# Mutating a nanobody against an archaeal VRR-NUC protein

The target is a VRR-NUC domain-containing protein from a Candidatus Bathyarchaeota archaeon.

Target sequence: MSKHRQAARIDANEKEIVKALRKIPNVTVQQGHDDLLCGYKGVTYWFEIKDPDKVFNKDGGFKKGAIKPSQEKLLENWTGHYQIVWELDQILKAMGICGT

Starting nanobody, numbered sequentially along the chain: QVQLQESGGGLVQAGGSLRLSCAASGRTLSTYTMGWFRQAPGKEREFVAAISSYGGNTKYVDSVKGRFTISRDNSKNTVYLEMNSLKPEDTAVYYCGADRPIGYVSSDPDDYDYWGQGTQVTVSS

Structure prediction before any mutation:
């Protein structure tokens, strides 16, 4: 259990997520400090990557300070695609990539 | 785990209004995208509306745009669907669903991990 849970948590790791995305045909990835811009079928997606162990309480809510005030403002006000993620599948679902 | 309970359904005349509630227990909804789906007899469950974890993004099926409003109150751990100008074709069992992508709203019922038991809405002509 412990190694399998650590491997699943490593899937939230930005390095492994970017590696997997770059294997997908017609997906482009521009890597920022802790975020990604992903291009697919003419649309740009803005993803903020978090480590779920550092951001979530046991009840499923956010730990204090896990979401910065600037990120909360983006979640509320940005009219493009901005999303906080911690695993690859969330990115694939947002971009409409089937079978993932 | 998240437990969802819908309420507020009932019988209403065409042109009337209803407000559905979905209360959660077990976990806070603050990190969940919440959706309303409906299922009429003999039909598949269809998307109605969804709202992102912080409420910044909403999505509606075209047939309810301008008539239905989804909202959330994270302090009460509750999601609402305000339904106005109801039509007989809105008759269905309405289900509340929870999915955990922060900031993204999905219209695909397969993306939702948790479901309520449903509440019946019947719109008479």
């Amino acid at each position: 259990m412990s190694k399998h849970r650590q491997a699943a948590r490593i899937d939230a790791n930005e390095k492994e997520i970017v590696k997997a995305l770059r294997k997908i045909p017609n997906v482009t990835v521009q890597q920022g400090h802790d975020d990604l811009l992903c291009g697919y079928k003419g649309v740009t997606y803005w993803f903020e990557i978090k480590d779920p162990d550092k951001v979530f309480n046991k009840d499923g809510g956010f730990k204090k300070g896990a979401i910065k005030p600037s990120q909360e403002k983006l979640l509320e006000n940005w009219t493009g695609h901005y999303q906080i993620v911690w695993e690859l599948d969330q990115i694939l679902k947002a971009m409409g990539i089937c079978g993932t | 785990q998240v437990q969802l309970q819908e309420s507020g359904g009932g019988l209403v005349q065409a042109g009337g209004s209803l407000r559905l509630s979905c209360a959660a227990s077990g976990r806070t909804l603050s990190t969940y995208t919440m959706g309303w789906f409906r299922q009429a007899p003999g039909k598949e469950r269809e998307f109605v509306a969804a709202i992102s974890s912080y409420g910044g993004n909403t999505k509606y099926v075209d047939s309810v745009k301008g008539r239905f409003t989804i909202s959330r109150d994270n302090s009460k751990n509750t999601v609402y669907l305000e339904m106005n100008s109801l039509k007989p074709e809105d008759t269905a069992v309405y289900y509340c669903g929870a999915d955990r992508p922060i900031g993204y709203v999905s219209s695909d019922p397969d993306d939702y991990d948790y479901w309520g038991q449903g509440t019946q809405v019947t719109v008479s002509s």

All structures and binding effects here are computed predictions, not experimental measurements.

## Thr31Gly, Arg100Phe and Asp111Ser

With these CDR1 and CDR3 mutations, predicted affinity decreases, so the starting nanobody remains the parent. Its Thr31 rests against target Phe56, Gly61 and Phe62, Arg100 touches target Phe56, and Asp111 forms a salt bridge with target Lys93. The mutant cannot be placed reliably, leaving its own contacts unknown.

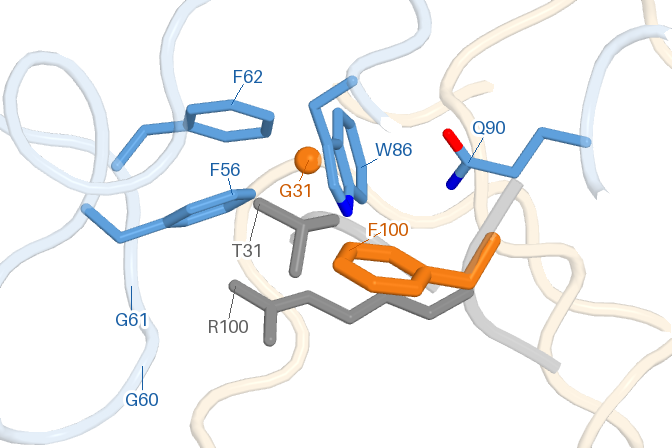
Arg100Phe and Thr31Gly with target Phe56, Phe62 and Trp86; old side chains are gray, new ones orange and target residues blue. Here and below, any dashes link polar atoms that lie close in one sampled model; only those that persist from model to model count as bonds in the text.

## Tyr54Leu, Ile102Val and Tyr104Trp

Predicted affinity decreases for this trio. Tyr54 in CDR2 and Ile102 in CDR3 share target Phe62 and Leu75, while Tyr104 meets target Gln83, Lys93 and Ala94. Smaller residues at 54 and 102 may cover the hydrophobic patch less well, though the new pose is too uncertain to tell.

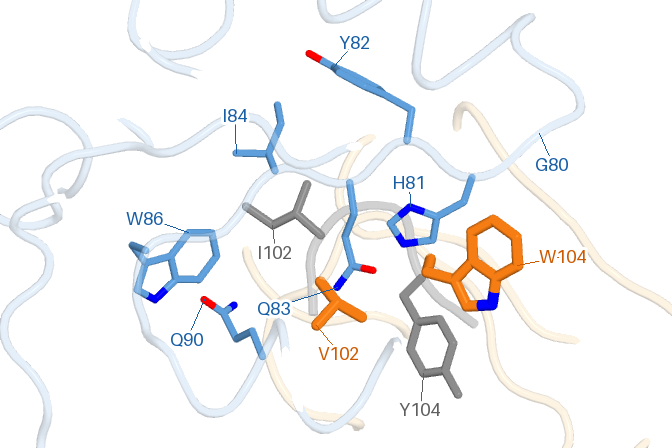
Ile102Val and Tyr104Trp with target Gln83, Ile84 and Trp86.

## Thr31Gly, Gly56Thr and Tyr104Arg

Changing one residue in each CDR decreases predicted affinity. The mutant gives up the Thr31 side chain and crowds a position near target Leu75 and Glu76. Arg104 might also repel target Lys93, but no dependable pose supports this.

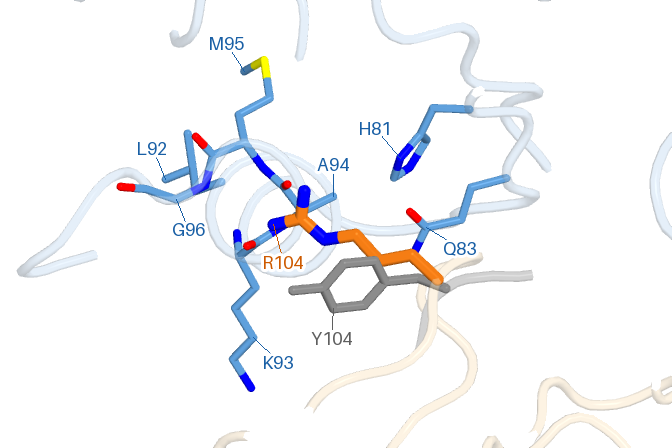
Tyr104Arg, laid onto the parent's pose, with target Gln83, Lys93 and Ala94.

## Thr31Ala and Pro101Lys

Predicted affinity increases, and this mutant becomes the parent. In CDR3, Pro101 only grazes target Gln83, whereas the longer Lys101 reaches target Gln90. Ala31 keeps contact with target Phe62 but loses threonine's hydrogen bond to target Gly60. The added reach, or a loop freed from proline, may outweigh that loss.

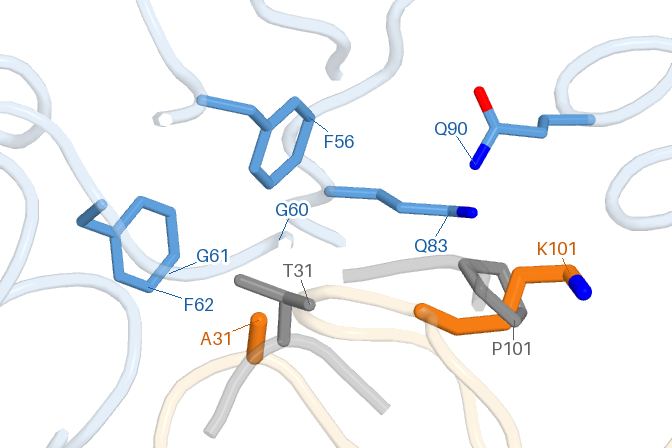
Thr31Ala and Pro101Lys with target Gly60, Phe62 and Gln90.

## Ala31Phe, Arg100Val and Gly103Leu

These hydrophobic substitutions decrease predicted affinity sharply. In the parent, Ala31 touches target Phe62, Arg100 touches target Phe56, and Gly103 skims target Leu75, Tyr82 and Gln83. Bulk at 31 and 103 may not fit, although the mutant has no reliable placement to inspect.

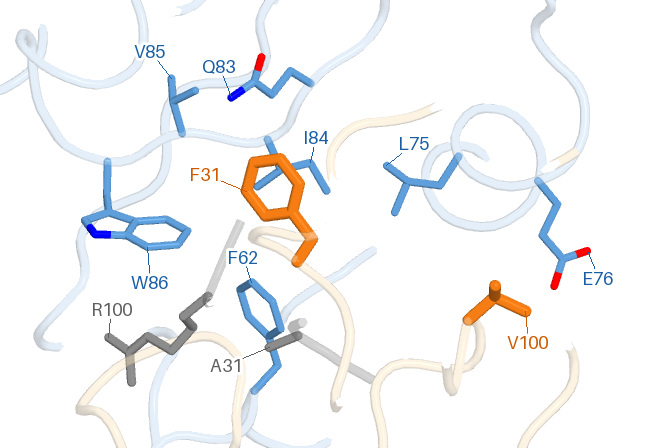
Ala31Phe and Arg100Val with target Phe62, Leu75 and Trp86.

## Arg27Tyr, Gly55Glu, Ile102Phe and Asp108Trp

Here predicted affinity decreases greatly, and the binding mode is unresolved. The parent's Ile102 nestles among target Phe62, Leu75, Ile84 and Trp86, where a rigid ring could be too large. Replacing Asp108 also removes a salt bridge to target Lys93.

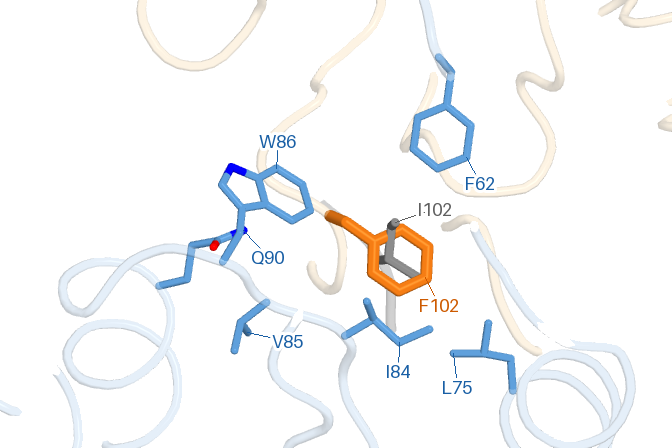
Ile102Phe with target Phe62, Leu75, Ile84 and Trp86.

## Arg100Phe, Lys101Ala and Asp111Ser

Together these CDR3 mutations increase predicted affinity and are carried forward. Phe100 keeps arginine's contact with target Phe56 and adds target Trp86, plausibly a better match for that aromatic surface. Ala101 gives up target Gln90, and Ser111 replaces the salt bridge to target Lys93 with a hydrogen bond. Two of these mutations also appear in the first mutant, so the surrounding sequence matters.

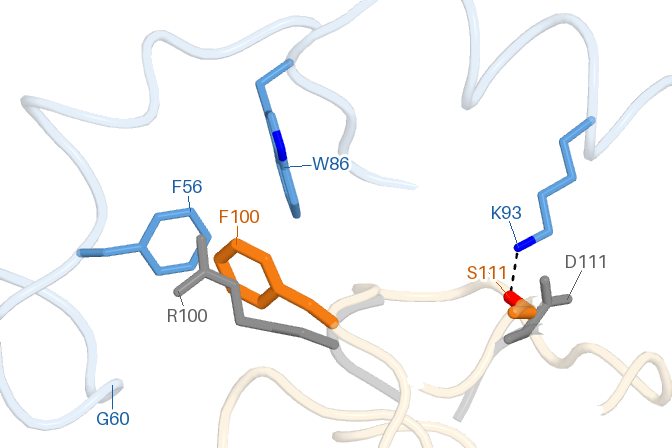
Arg100Phe and Asp111Ser with target Phe56, Trp86 and Lys93.

## Leu29Ile, Ala31Ser, Gly55Thr and Ser106Leu

An increase in predicted affinity makes this the new parent. The Ser31 hydroxyl restores a hydrogen bond to the backbone of target Gly60. Thr55 reaches target Leu75 and Glu76, which glycine does not, and Leu106 turns a glancing contact into packing against target Lys93 and Ala94. Ile29 stays off the target.

In CDR2, Tyr54 and Asn57 also gain hydrogen bonds to target Glu72 and Leu75, respectively. Several additions may share the credit.

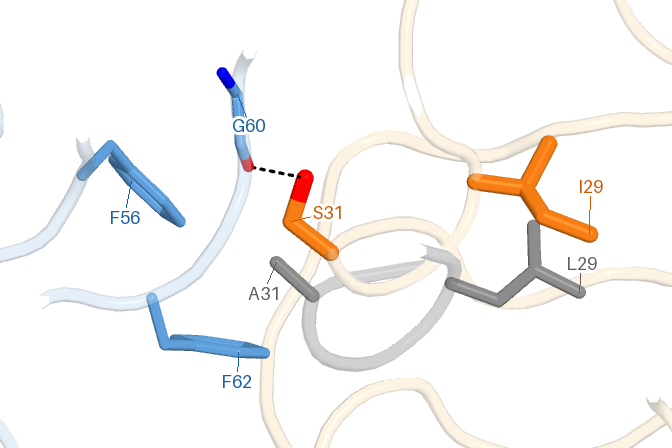
Ala31Ser and Leu29Ile with target Phe56, Gly60 and Phe62.

## Arg27Lys, Tyr54Phe and Thr55His

Predicted affinity decreases steeply. Phe54 packs as tyrosine does but lacks the hydroxyl that bonds to target Glu72. His55 trades target Leu75 for Glu72, and Lys27 settles against target Asp59. These new contacts apparently do not offset the losses.

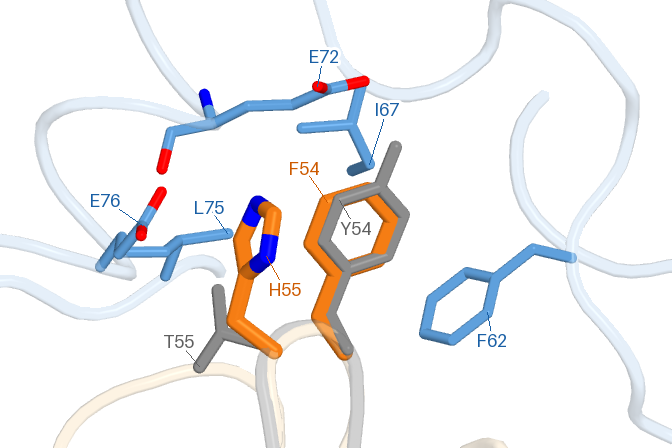
Tyr54Phe and Thr55His with target Glu72, Leu75 and Glu76.

## Ser30Asn and Tyr104His

This pair brings a large decrease in predicted affinity. Tyr104 now lies along target Gly80, His81 and Gln83 and pairs its backbone with target Tyr82. His104 retains only the His81 contact, suggesting that the smaller ring anchors CDR3 poorly, even as Asn30 in CDR1 gains packing against target Phe62.

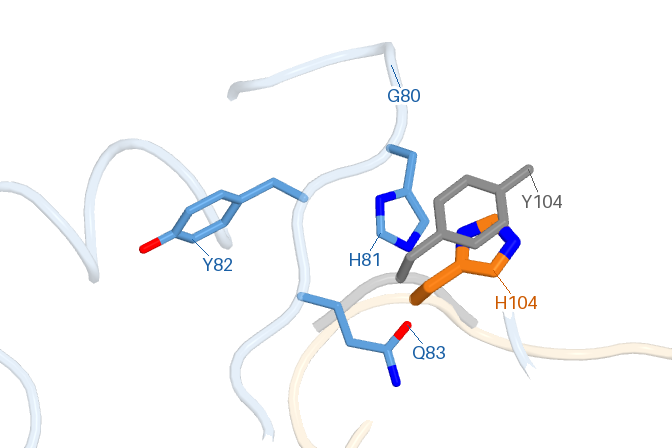
Tyr104His with target Gly80, His81, Tyr82 and Gln83.

## Ser30Ala, Ser53Tyr, Thr55Phe and Tyr104His

Predicted affinity decreases markedly, and no trustworthy pose emerges. Besides losing Tyr104, the mutant puts large rings into CDR2, where Ser53 brushes target Phe62 and Thr55 fits against target Leu75 and Glu76. Crowding is one possible cause.

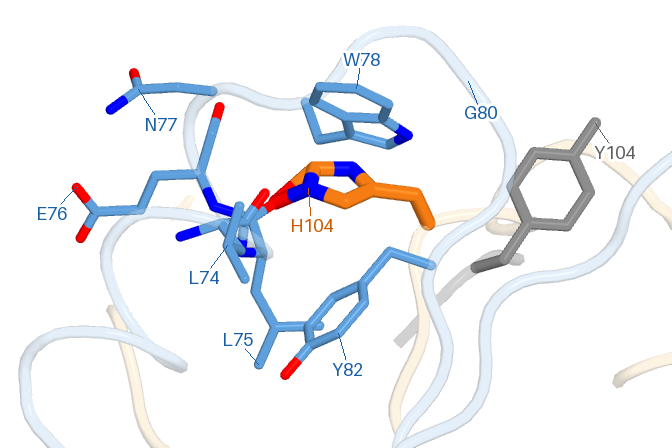
Tyr104His with target Leu75, Gly80 and Tyr82.

## Leu106Tyr and Asp110Gln

These CDR3 mutations decrease predicted affinity. Tyr106 preserves leucine's packing and adds hydrogen bonds to target Gln83 and Ala94, while position 110 makes no lasting contact. Elsewhere, however, binder Asn57 and Phe100 lose hydrogen bonds, and Asp113 loses its salt bridge to target Lys93. Accommodating the ring may cost more than it gains.

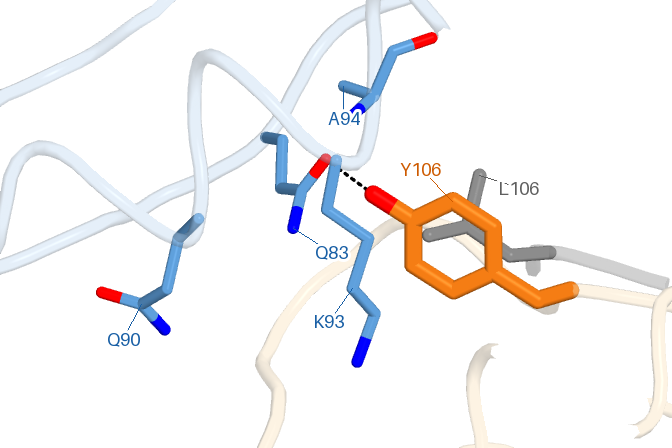
Leu106Tyr with target Gln83, Lys93 and Ala94.

## Gly56Ser, Ser107Thr and Asp108Arg

Predicted affinity increases, and all three mutations pass into the parent. In CDR3, Arg108 reaches the backbone of target Lys93, whereas Asp108 has no stable contact at this stage. Arginine's length and hydrogen-bond donors suit a backbone carbonyl. Ser56 and Thr107 stay clear of the target but could contribute through loop shape.

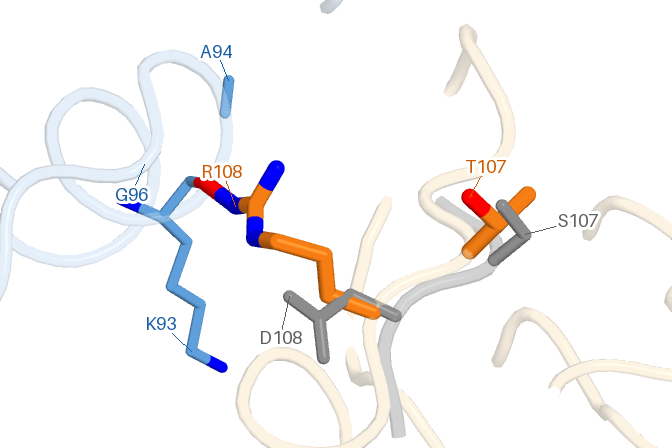
Asp108Arg and Ser107Thr with target Lys93, Ala94 and Gly96.

## Asp99Tyr, Tyr104Met and Asp110Arg

With this CDR3 set, predicted affinity decreases strongly. Tyr99 forfeits aspartate's salt bridge to target Lys93. Met104 keeps much of tyrosine's contact, and position 110 still only grazes target Cys98. Losing negative charge near the lysine is a plausible cause.

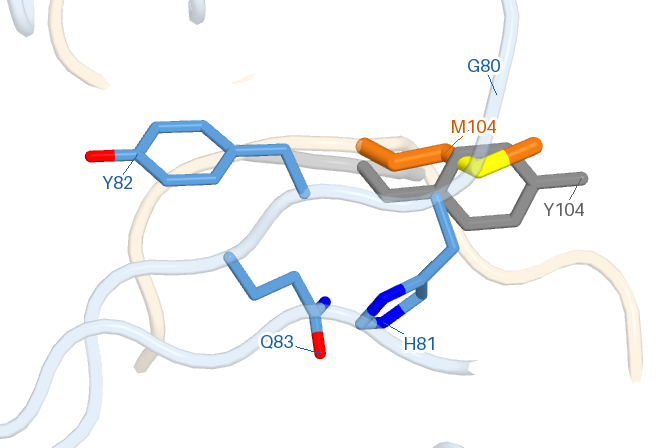
Tyr104Met with target Gly80, His81, Tyr82 and Gln83.

## Ser31Asn and Leu106Ala

A large decrease in predicted affinity follows. Asn31 preserves serine's contacts, but Ala106 no longer reaches target Lys93 and Ala94, and nearby Tyr104 loses its backbone bond to target Tyr82. Leucine may therefore help seat this whole stretch of CDR3.

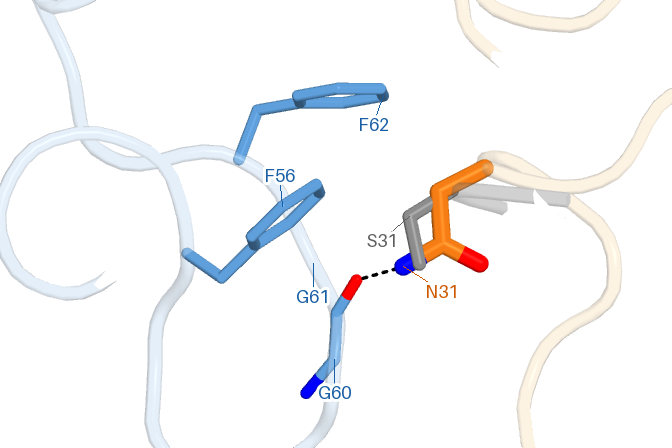
Ser31Asn with target Phe56, Gly60 and Phe62.

## Thr55Gly, Phe100Arg and Arg108Asp

Restoring these starting residues decreases predicted affinity sharply. Gly55 loses target Leu75 and Glu76, and Asp108 loses the bond to target Lys93. Arg100 still touches target Phe56 and Trp86, but its backbone no longer bonds to target Gln90, so phenylalanine's advantage may lie partly in positioning the loop.

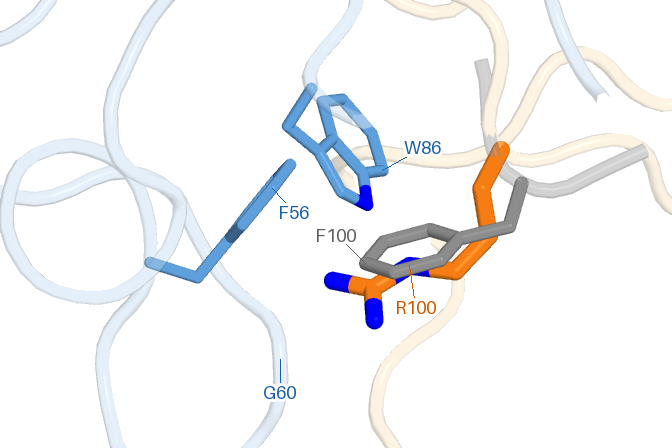
Phe100Arg with target Phe56, Gly60 and Trp86.

## Ile29Leu, Tyr54Phe, Ile102Leu and Leu106Asn

Predicted affinity decreases greatly. Phe54 again cannot hydrogen-bond to target Glu72, the differently branched Leu102 misses target Phe56, and polar Asn106 only skims target Lys93 and Ala94. Position 29 remains out of contact. Several modest losses probably add up.

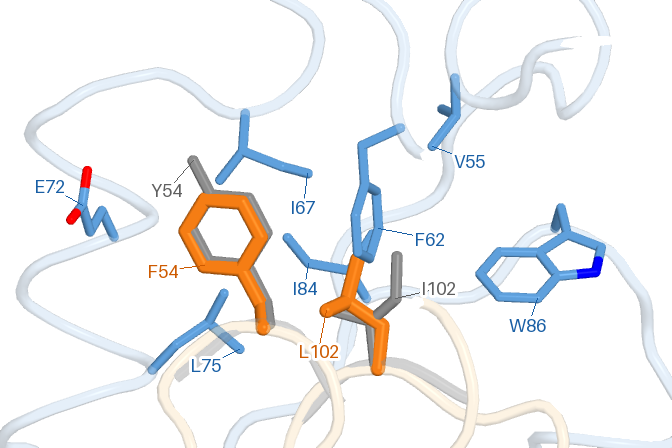
Ile102Leu and Tyr54Phe with target Phe62, Glu72, Ile84 and Trp86.

## Thr55Gly, Asn57Ser, Phe100Arg and Ser111Glu

This combination decreases predicted affinity steeply. Gly55 and the shorter Ser57 surrender packing and hydrogen bonds at target Leu75 and Glu76, likely loosening CDR2. Arg100 again loses target Gln90. Glu111 keeps its backbone bond to target Lys93, but binder Leu106 loses its packing there.

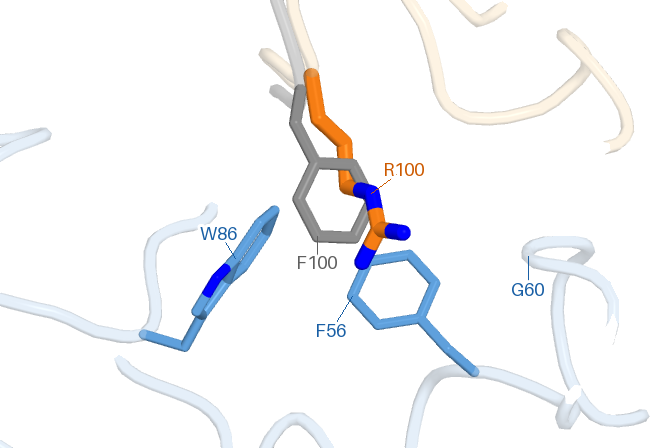
Phe100Arg beside target Phe56 and Trp86.

## Ile102Leu, Arg108Asp and Ser111Asp

Predicted affinity decreases sharply. These mutations alter Ile102, central to the hydrophobic interface, and two residues that bond to target Lys93. Without a credible pose, contacts cannot show which matters most.

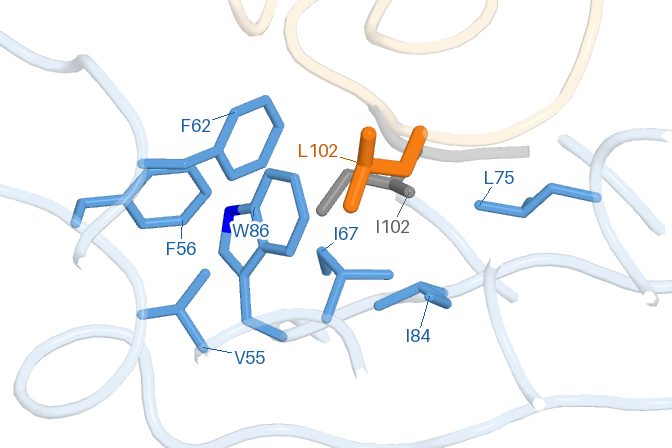
Ile102Leu with target Phe56, Phe62, Ile84 and Trp86.

## The best design and what the target favors

The best design is the parent produced by Gly56Ser, Ser107Thr and Asp108Arg. It also carries Leu29Ile, Thr31Ser, Gly55Thr, Arg100Phe, Pro101Ala, Ser106Leu and Asp111Ser. Its predicted affinity is far higher than the starting nanobody's, with moderate confidence in the modelled interface.

Its sequence: QVQLQESGGGLVQAGGSLRLSCAASGRTISSYTMGWFRQAPGKEREFVAAISSYTSNTKYVDSVKGRFTISRDNSKNTVYLEMNSLKPEDTAVYYCGADFAIGYVLTRPDSYDYWGQGTQVTVSS

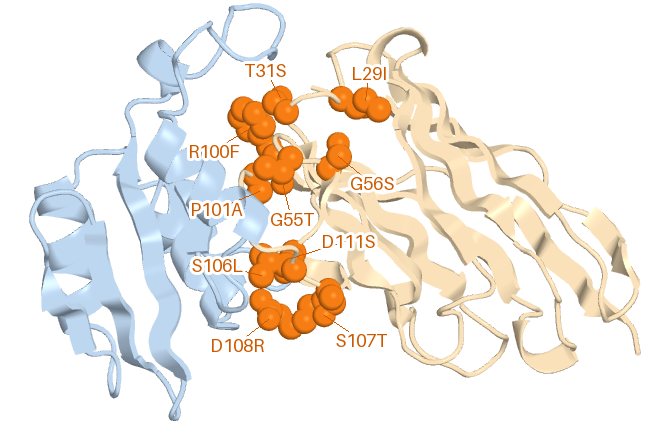
The whole complex, with the target pale blue, the binder pale orange and side chains that differ from the start as orange spheres.

No mutation is tested alone, so preferences at single positions are inferences. The predictions favor covering target Phe56, Phe62, Leu75, Ile84 and Trp86 with binder Ile102 and an aromatic Phe100. Around that core, they favor a small hydroxyl at binder position 31, Tyr54 bonding to target Glu72, and Thr55 and Asn57 against the target helix at Leu75 and Glu76.

Further along CDR3, they favor tyrosine at 104 and a medium-sized hydrophobic leucine at 106. Target Lys93 appears best served by acidic residues at binder positions 99 and 113, serine at 111 and a long hydrogen-bond donor at 108.

The predictions argue against replacing Ile102 or Tyr104, removing the Tyr54 hydroxyl or the Asp99 charge, resizing Leu106, and putting large rings at binder positions 31, 53 or 55.